Mutating a nanobody against a bacterial transporter

The target is a bacterial transporter, or possibly one domain of it. Its binding site combines a helical face, a short strand and the neighbouring loops.

Target sequence: MTQQQPNNPLHGITLEALLTELVKQYGWEELARRVNINCFKNDPSIKSSLKFLRRTPWARTQVEALYLRLKNGPWHR

Starting nanobody sequence: EVQLLESGGGEVQPGGSLRLSCAASGFTGRYVADSWYRQAPGKQREWVSTIFSDGGTHYAESVKGRFTISRDNAKNTLYLQMSSLRAEDTAVYYCAKYTGVEEGGEDYLYEYWGQGTLVTVKP

Predicted structure:
Amino acid sequence: MTQQQPNNPLHGITLEALLTELVKQYGWEELARRVNINCFKNDPSIKSSLKFLRRTPWARTQVEALYLRLKNGPWHR
Amino acid sequence: EVQLLESGGGEVQPGGSLRLSCAASGFTGRYVADSWYRQAPGKQREWVSTIFSDGGTHYAESVKGRFTISRDNAKNTLYLQMSSLRAEDTAVYYCAKYTGVEEGGEDYLYEYWGQGTLVTVKP
């Protein structure tokens, strides 16, 4: 095992922190193009988006996948 | 309780093939993605490939066309089929699994790592 353990098993990245980073990197308009859900298009906010994502596992998985594309490897834009 | 176990590493000649496996057990969260990483001696760990829960696959440019990531959902096992192997592919290969977990009113994305399997491509 090398030095990079998973973040503490008691503490992962929260959905809020993950979404905040995506909005910072892409902005709402680009985020809406990459993940086709209405809450990113129509009057988007972190709060309203979290509410939808917490209830919608398929959408949450797509957002999490986009985050992993951002954080894993050299793929870009 | 959570375990990832890599296997299938070994020595091969240049141009050869190997199939790596990563068996997962003890996971209860929502499956998001699996990845392969590798670390050559004295180098930083580098991303190799990812497969997502929707079946989408992505590859580092250095392995595209030579490596294929796949998953057997029934066996909860991740694979990396490596072909046309080169000396620069020599590394310890690690699998990583990403799961979503709801706990205490919060939603988390966790990352888990295996212990690695050594692939040596002879000069």

All structures and binding changes here are computed, not measured at the bench. Numbering runs sequentially along each chain rather than by an antibody scheme. Mutations are always in the nanobody, whose binding loops are CDR1, CDR2 and CDR3. Each variant is made from the baseline, the best design so far, and compared with it.

1. Is the S35Y, L109V, Y110W variant predicted to bind better or worse than the starting design? Prediction: Far worse. In the baseline, CDR3 Leu109 pairs its backbone with target Ile13 and packs against target Leu18, Glu64 and Leu68. Binder Tyr110 rests on target Pro9 and Gly12, while CDR1 Ser35 grazes target Asn72. The variant has no reliable bound structure, so the cause is unresolved.

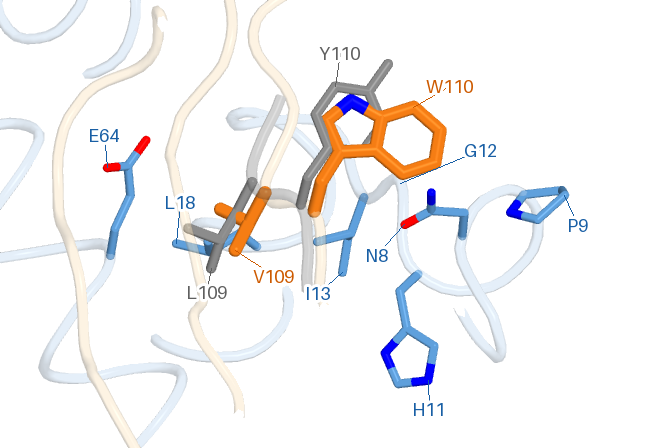
L109V and Y110W near target Pro9, Ile13 and Leu18, with old side chains gray, new ones orange and target residues blue. Dashes in these pictures mark polar contacts in a single prediction; a bond that most other predictions lack is treated as absent in the text.

2. Do R30P, F52V and Y108F hurt modelled binding? Prediction: Yes, severely. CDR1 Arg30 originally forms a salt bridge with target Glu64, CDR2 Phe52 covers target Ala65, Leu68 and Arg69, and CDR3 Tyr108 meets target Gly12 and Thr14. Proline removes a charge and valine offers less packing surface. Either could matter, but no dependable complex emerges to check.

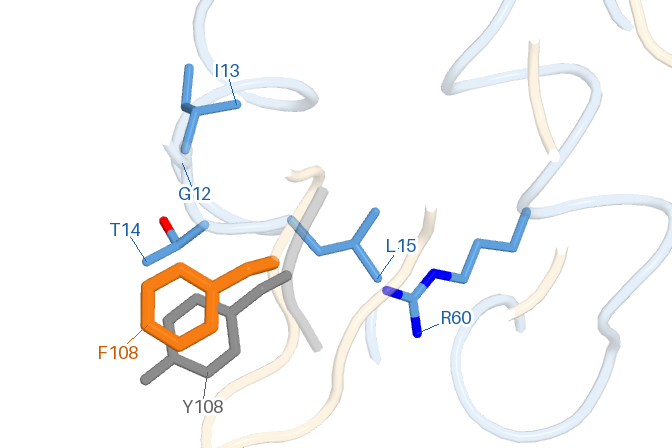
Y108F with target Gly12, Ile13 and Thr14.

3. Do F52L, Y98K and Y110A reduce expected affinity? Prediction: Yes, it seems to fall sharply. Three aromatic rings go, including those of binder Phe52 and Tyr98, which both lie against target Leu68. Lysine plausibly suits that nonpolar spot poorly, though the variant's placement is too uncertain to say.

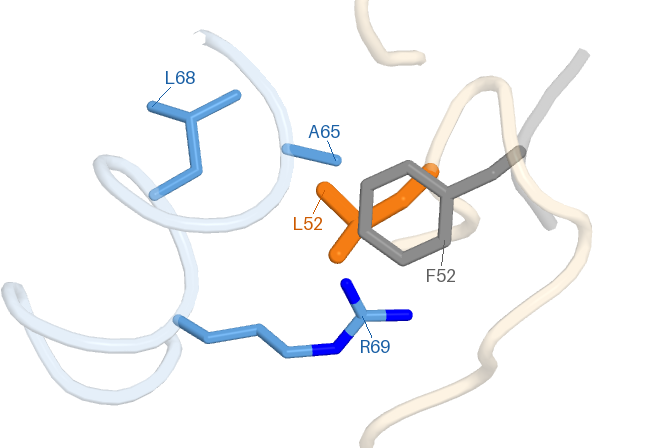
F52L with target Ala65, Leu68 and Arg69.

4. Is predicted binding better or worse with R30L, L109R and E111R? Prediction: Much worse. CDR3 Glu111 has no steady partner here, but the other mutations remove Arg30's charge and put one at the binder's largely nonpolar Leu109 contact. Burying arginine is probably costly, although the new contacts cannot be trusted.

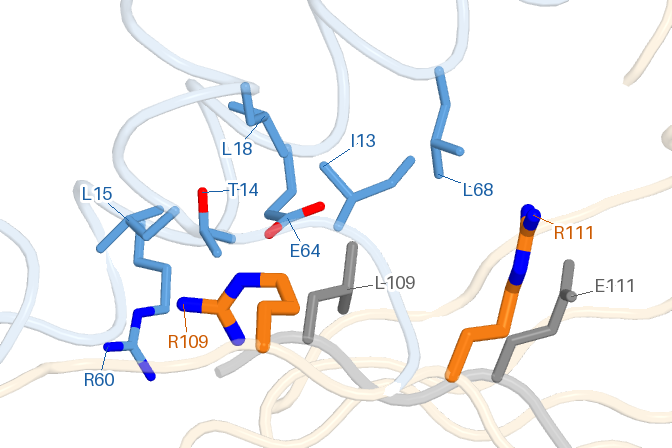
L109R and E111R with target Ile13, Leu18, Glu64 and Leu68.

5. Before L109I and E111L go on an order sheet, are they expected to hurt binding? Prediction: Yes, badly. No convincing complex forms, even though isoleucine is as hydrophobic as leucine. Its branch next to the backbone may fit poorly against target Ile13 and Leu18, but E111L is not ruled out.

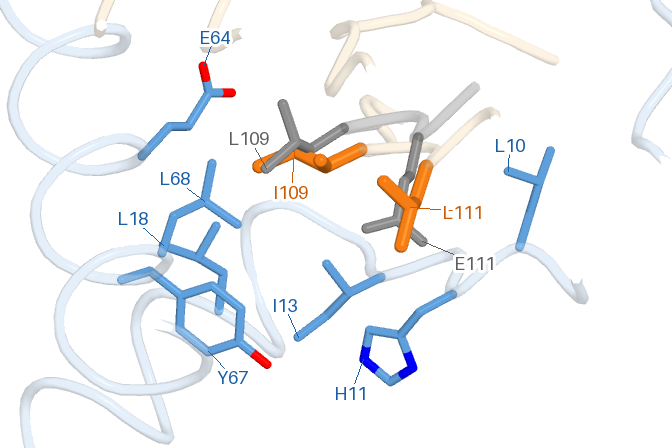
L109I and E111L with target His11, Ile13, Leu18 and Tyr67.

6. Do V32N, Y98W and Y110F lower computed affinity? Prediction: Yes, greatly. CDR1 Val32, which packs against target Glu64, turns polar, the binder ring beside target Leu68 grows, and binder Tyr110 loses its hydroxyl. With no trustworthy structure, these effects cannot be separated.

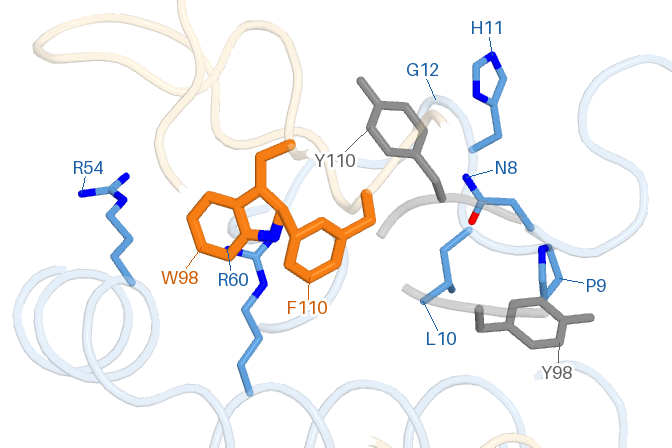
Y110F and Y98W with target Asn8, Pro9, Gly12 and Arg60.

7. Do G100F and L109I make modelled binding better or worse? Prediction: Far worse. CDR3 Gly100 only brushes target Glu64, and a phenyl ring may not fit there. The nanobody again cannot be placed reliably. Sharing L109I with variant 5 makes that mutation a suspect, without isolating it.

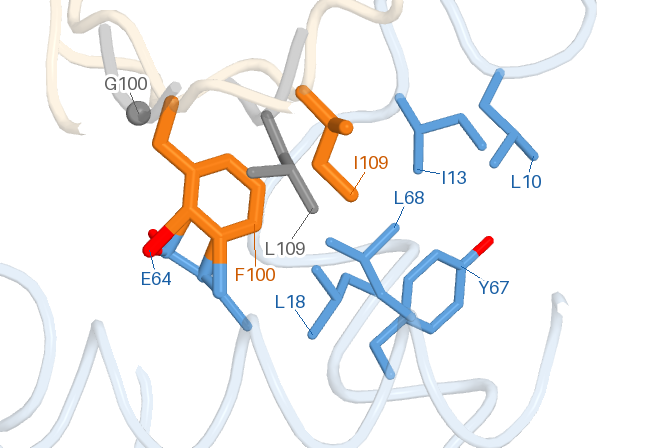
L109I and G100F with target Ile13, Leu18, Glu64 and Leu68.

8. Do H58D, G100S and E103Y harm predicted binding? Prediction: No, they help. In CDR2, His58 packs against and hydrogen-bonds to target Arg69, whereas Asp58 forms a salt bridge with it. In CDR3, Ser100 gains hydrogen bonds to target Arg60 and Glu64, while position 103 has no steady contact before or after. Charge pairing is a plausible contributor, but credit belongs to the set, and all three enter the baseline.

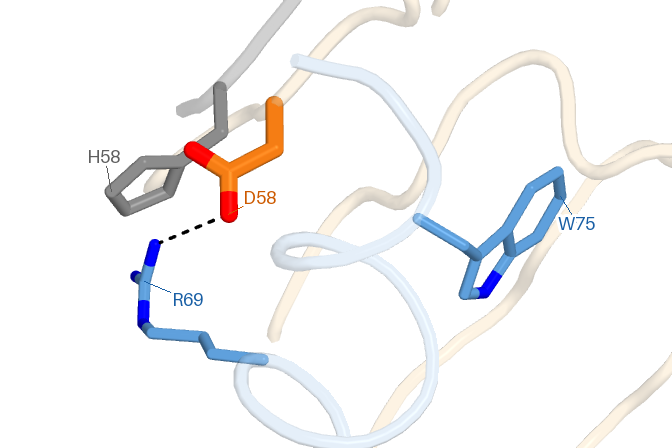
H58D with target Arg69 and Trp75.

9. Do G56S and S100G reduce expected affinity? Prediction: No, it seems to rise. CDR2 Ser56 hydrogen-bonds to target Arg69 where glycine had no steady partner, while binder position 100 gives up its bonds to target Arg60 and Glu64. The new bond may outweigh them, or they may be worth little in this setting. Both mutations are carried forward.

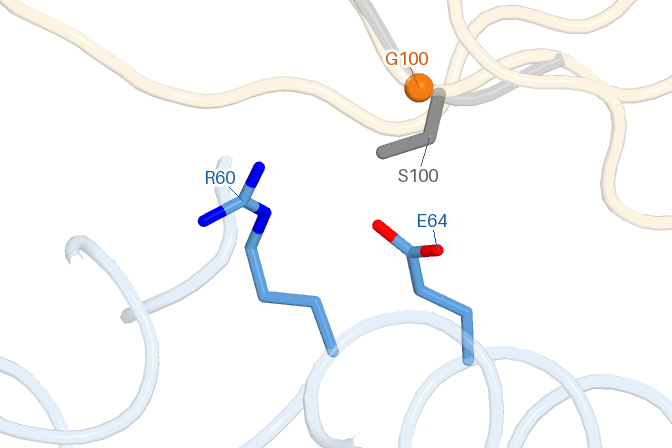
S100G with target Arg60 and Glu64.

10. Should the E106Y, L109S variant bind better or worse than this baseline? Prediction: Far worse. Binder Ser109 keeps the backbone bond to target Ile13 and adds a hydrogen bond to target Glu64, but loses leucine's packing against that residue and target Leu18, Tyr67 and Leu68. Binder position 106 loses only glancing contacts with target Thr14 and Arg54. Lost hydrophobic packing is the likelier cause.

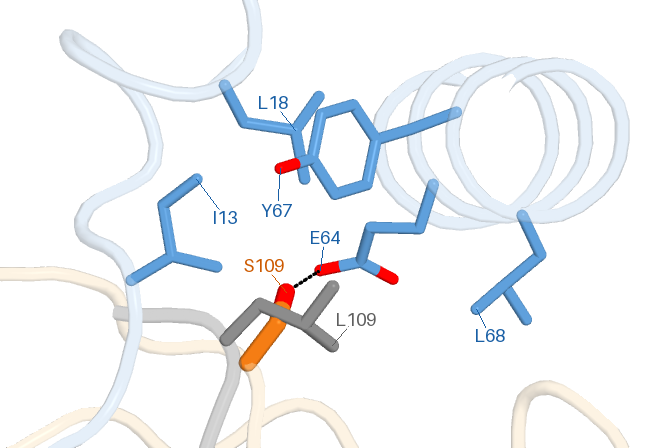
L109S with target Ile13, Leu18, Glu64, Tyr67 and Leu68.

11. Do R30E, V32W and F52E hurt computed binding? Prediction: Yes, heavily. R30E turns a partner of target Glu64 into a like charge, V32W adds bulk beside it, and F52E removes the ring covering target Ala65 and Leu68. Repulsion, crowding and lost packing are all possible, but no credible bound structure distinguishes them.

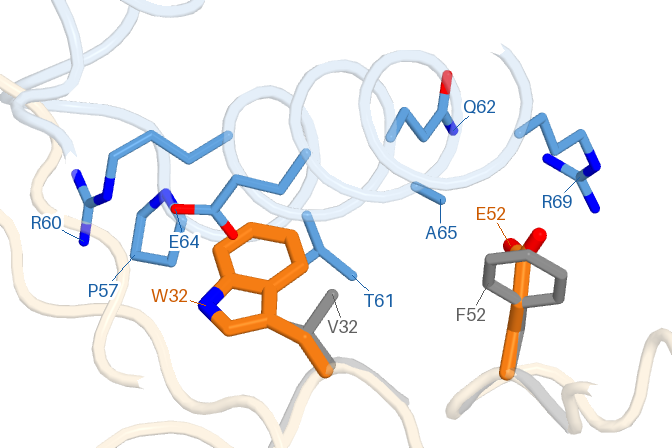
V32W and F52E, laid onto the baseline's pose, with target Glu64, Ala65 and Arg69.

12. Do G100S and V101I weaken predicted affinity? Prediction: Yes, it seems to decrease. Binder Ser100 regains hydrogen bonds to target Arg60 and Glu64, and neighbouring Ile101 grazes that arginine where valine had no steady contact. These gains do not explain the decline, a reminder that extra bonds need not mean a better design.

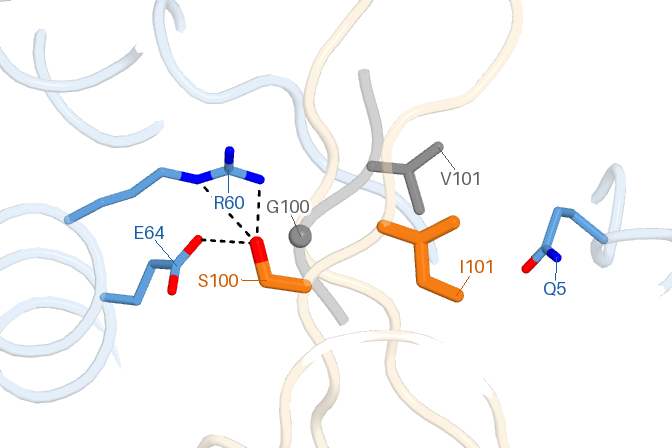
G100S and V101I with target Gln5, Arg60 and Glu64.

13. Is modelled binding better or worse with Y31N, S35T and Y110I? Prediction: Neither, it is about the same. Binder position 31 stays out of contact, and position 35 loses a faint touch on target Asn72. Binder Ile110 only skims target Asn8, Pro9 and Gly12, where tyrosine packed against the glycine. The ring seems dispensable here, perhaps because binder Tyr103 now meets target Pro9. The baseline stands.

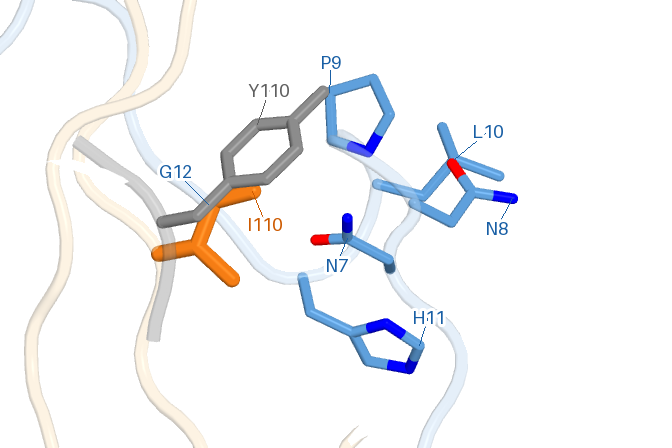
Y110I with target Asn8, Pro9 and Gly12.

14. Are R30M, D58E and E111M expected to hurt binding? Prediction: No, they are essentially neutral. Binder Met30 loses arginine's bonds to target Thr61 and Glu64, but also removes a like charge beside target Arg60. Binder Glu58 preserves the salt bridge to target Arg69. Binder Glu111, which in this baseline pairs with target Lys71, gives way to a methionine whose backbone bonds to that of target His11. Gains and losses may cancel, and nothing is kept.

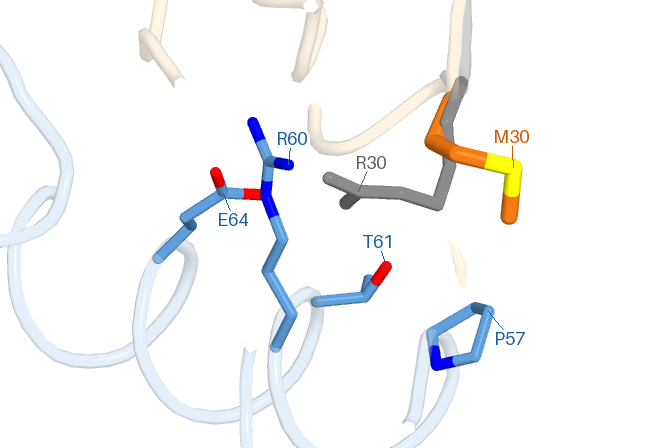
R30M with target Pro57, Arg60, Thr61 and Glu64.

15. Do F52W, E106Y and D107V reduce computed affinity? Prediction: Yes, steeply. CDR3 Asp107 normally bonds to the backbone of target Leu15 and forms a salt bridge with target Arg54. The variant removes two acids near that arginine and enlarges the binder ring against target Leu68. Either change could be responsible, as the bound arrangement is uncertain.

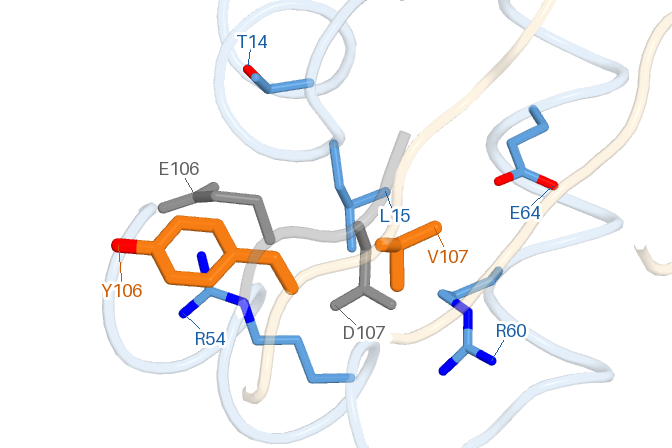
D107V and E106Y, laid onto the baseline's pose, with target Thr14, Leu15 and Arg54.

16. Do V32L, D107V and L109I leave predicted binding better or worse? Prediction: Much worse. Binder Leu32 still meets target Glu64, and the backbone bonds to target Ile13 and Leu15 survive. However, binder Val107 cannot form the salt bridge to target Arg54, binder Ile109 no longer packs against target Tyr67 and Leu68, and the nanobody shifts. Backbone pairing alone appears insufficient.

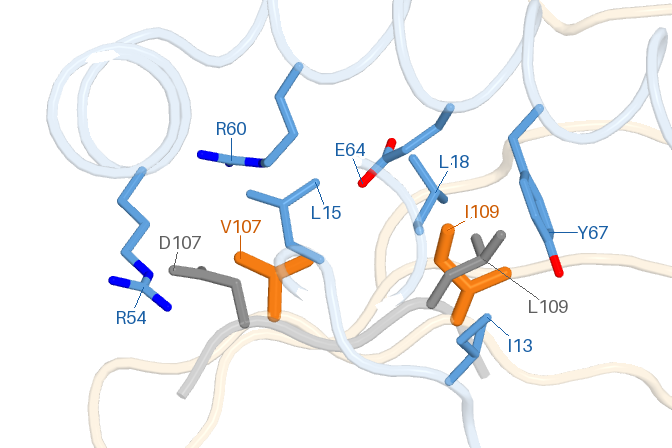
L109I and D107V with target Ile13, Leu15, Arg54 and Tyr67.

17. Do A33V and Y98F damage modelled binding? Prediction: Yes, severely. CDR1 Val33 presses on target Leu68, which alanine only grazed, and binder Phe98 retains tyrosine's contact there. Binder Phe52 loses its hold on that leucine, but it also does so in variant 13 with no net cost. Crowding or the missing hydroxyl may matter; the contacts do not settle it.

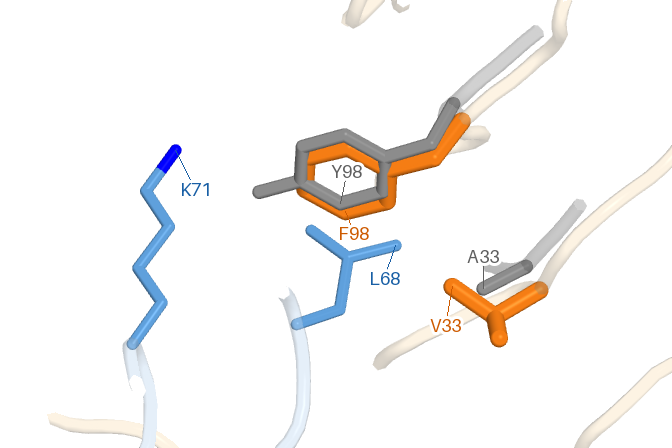
Y98F and A33V with target Leu68 and Lys71.

18. Do S56G, V101I and E111V lower expected affinity? Prediction: No, it seems steady. Binder position 56 loses its hydrogen bond to target Arg69, and position 101 still has no steady partner. Binder Val111 trades the salt bridge with target Lys71 for packing and a backbone bond with target His11, which may offset the loss. The baseline is unchanged.

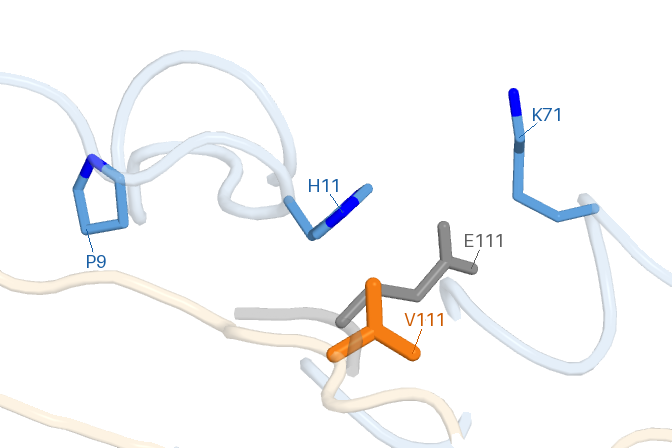
E111V with target Pro9, His11 and Lys71.

19. Is the G100S, V101I, E111G variant predicted to bind better or worse? Prediction: Better; binding improves. The nanobody shifts, with its Ser100 hydrogen-bonding to target Glu64 and the backbones of its Ile101 and Tyr108 to target Arg60. Binder Gly111 exchanges the salt bridge to target Lys71 for a backbone bond to target His11. Only E111G separates this from variant 12, so it makes the difference in this background. Methionine and valine form the same backbone bond in neutral variants, suggesting that glycine's flexibility or its companion mutations also matter. All three are kept.

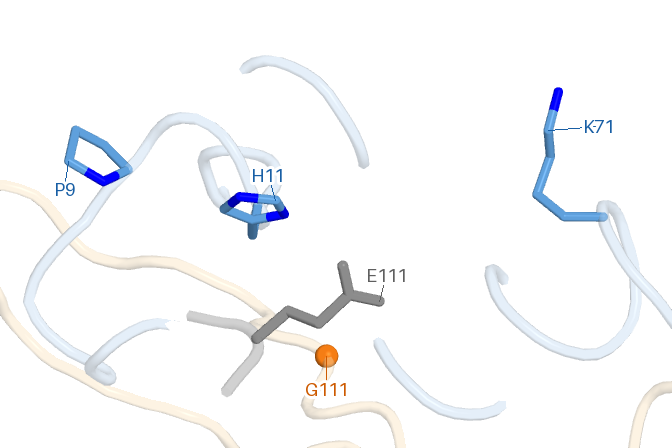
E111G with target Pro9, His11 and Lys71.

Variant 19 is the best design overall, with a confidently modelled interface and predicted binding far better than at the start. It carries G56S, H58D, G100S, V101I, E103Y and E111G.

Final sequence: EVQLLESGGGEVQPGGSLRLSCAASGFTGRYVADSWYRQAPGKQREWVSTIFSDGSTDYAESVKGRFTISRDNAKNTLYLQMSSLRAEDTAVYYCAKYTSIEYGGEDYLYGYWGQGTLVTVKP

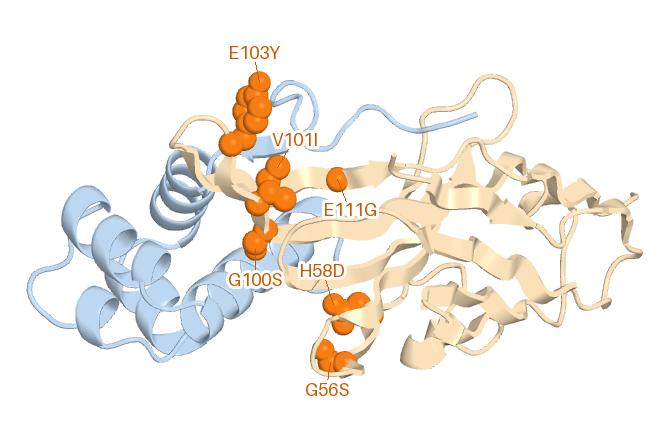
The whole final complex, with the target pale blue, the binder pale orange and side chains that differ from the start as orange spheres.

The predictions favor a CDR3 whose backbone at positions 107, 109 and 111 pairs with target Leu15, Ile13 and His11. Along it, they favor aspartate at 107 facing target Arg54 and Arg60, and leucine at 109 against target Leu18, Tyr67 and Leu68. Glycine at binder position 111 does well alongside Ser100 and Ile101.

On the helical face, they favor keeping binder Phe52 and Tyr98 around target Leu68, Val32 against target Glu64, and the untested framework residues Tyr37 and Trp47 against target Asn72. Target Arg69 appears well served by an acid at binder position 58 and serine at 56. Binder positions 30 and 110 allow some change, at least in the combinations of variants 13 and 14.

The predictions argue against replacing the binder's Leu109, even with isoleucine, removing its Asp107 charge, or altering its Val32, Phe52 or Tyr98. Every variant that does so fares far worse, although each also carries other mutations.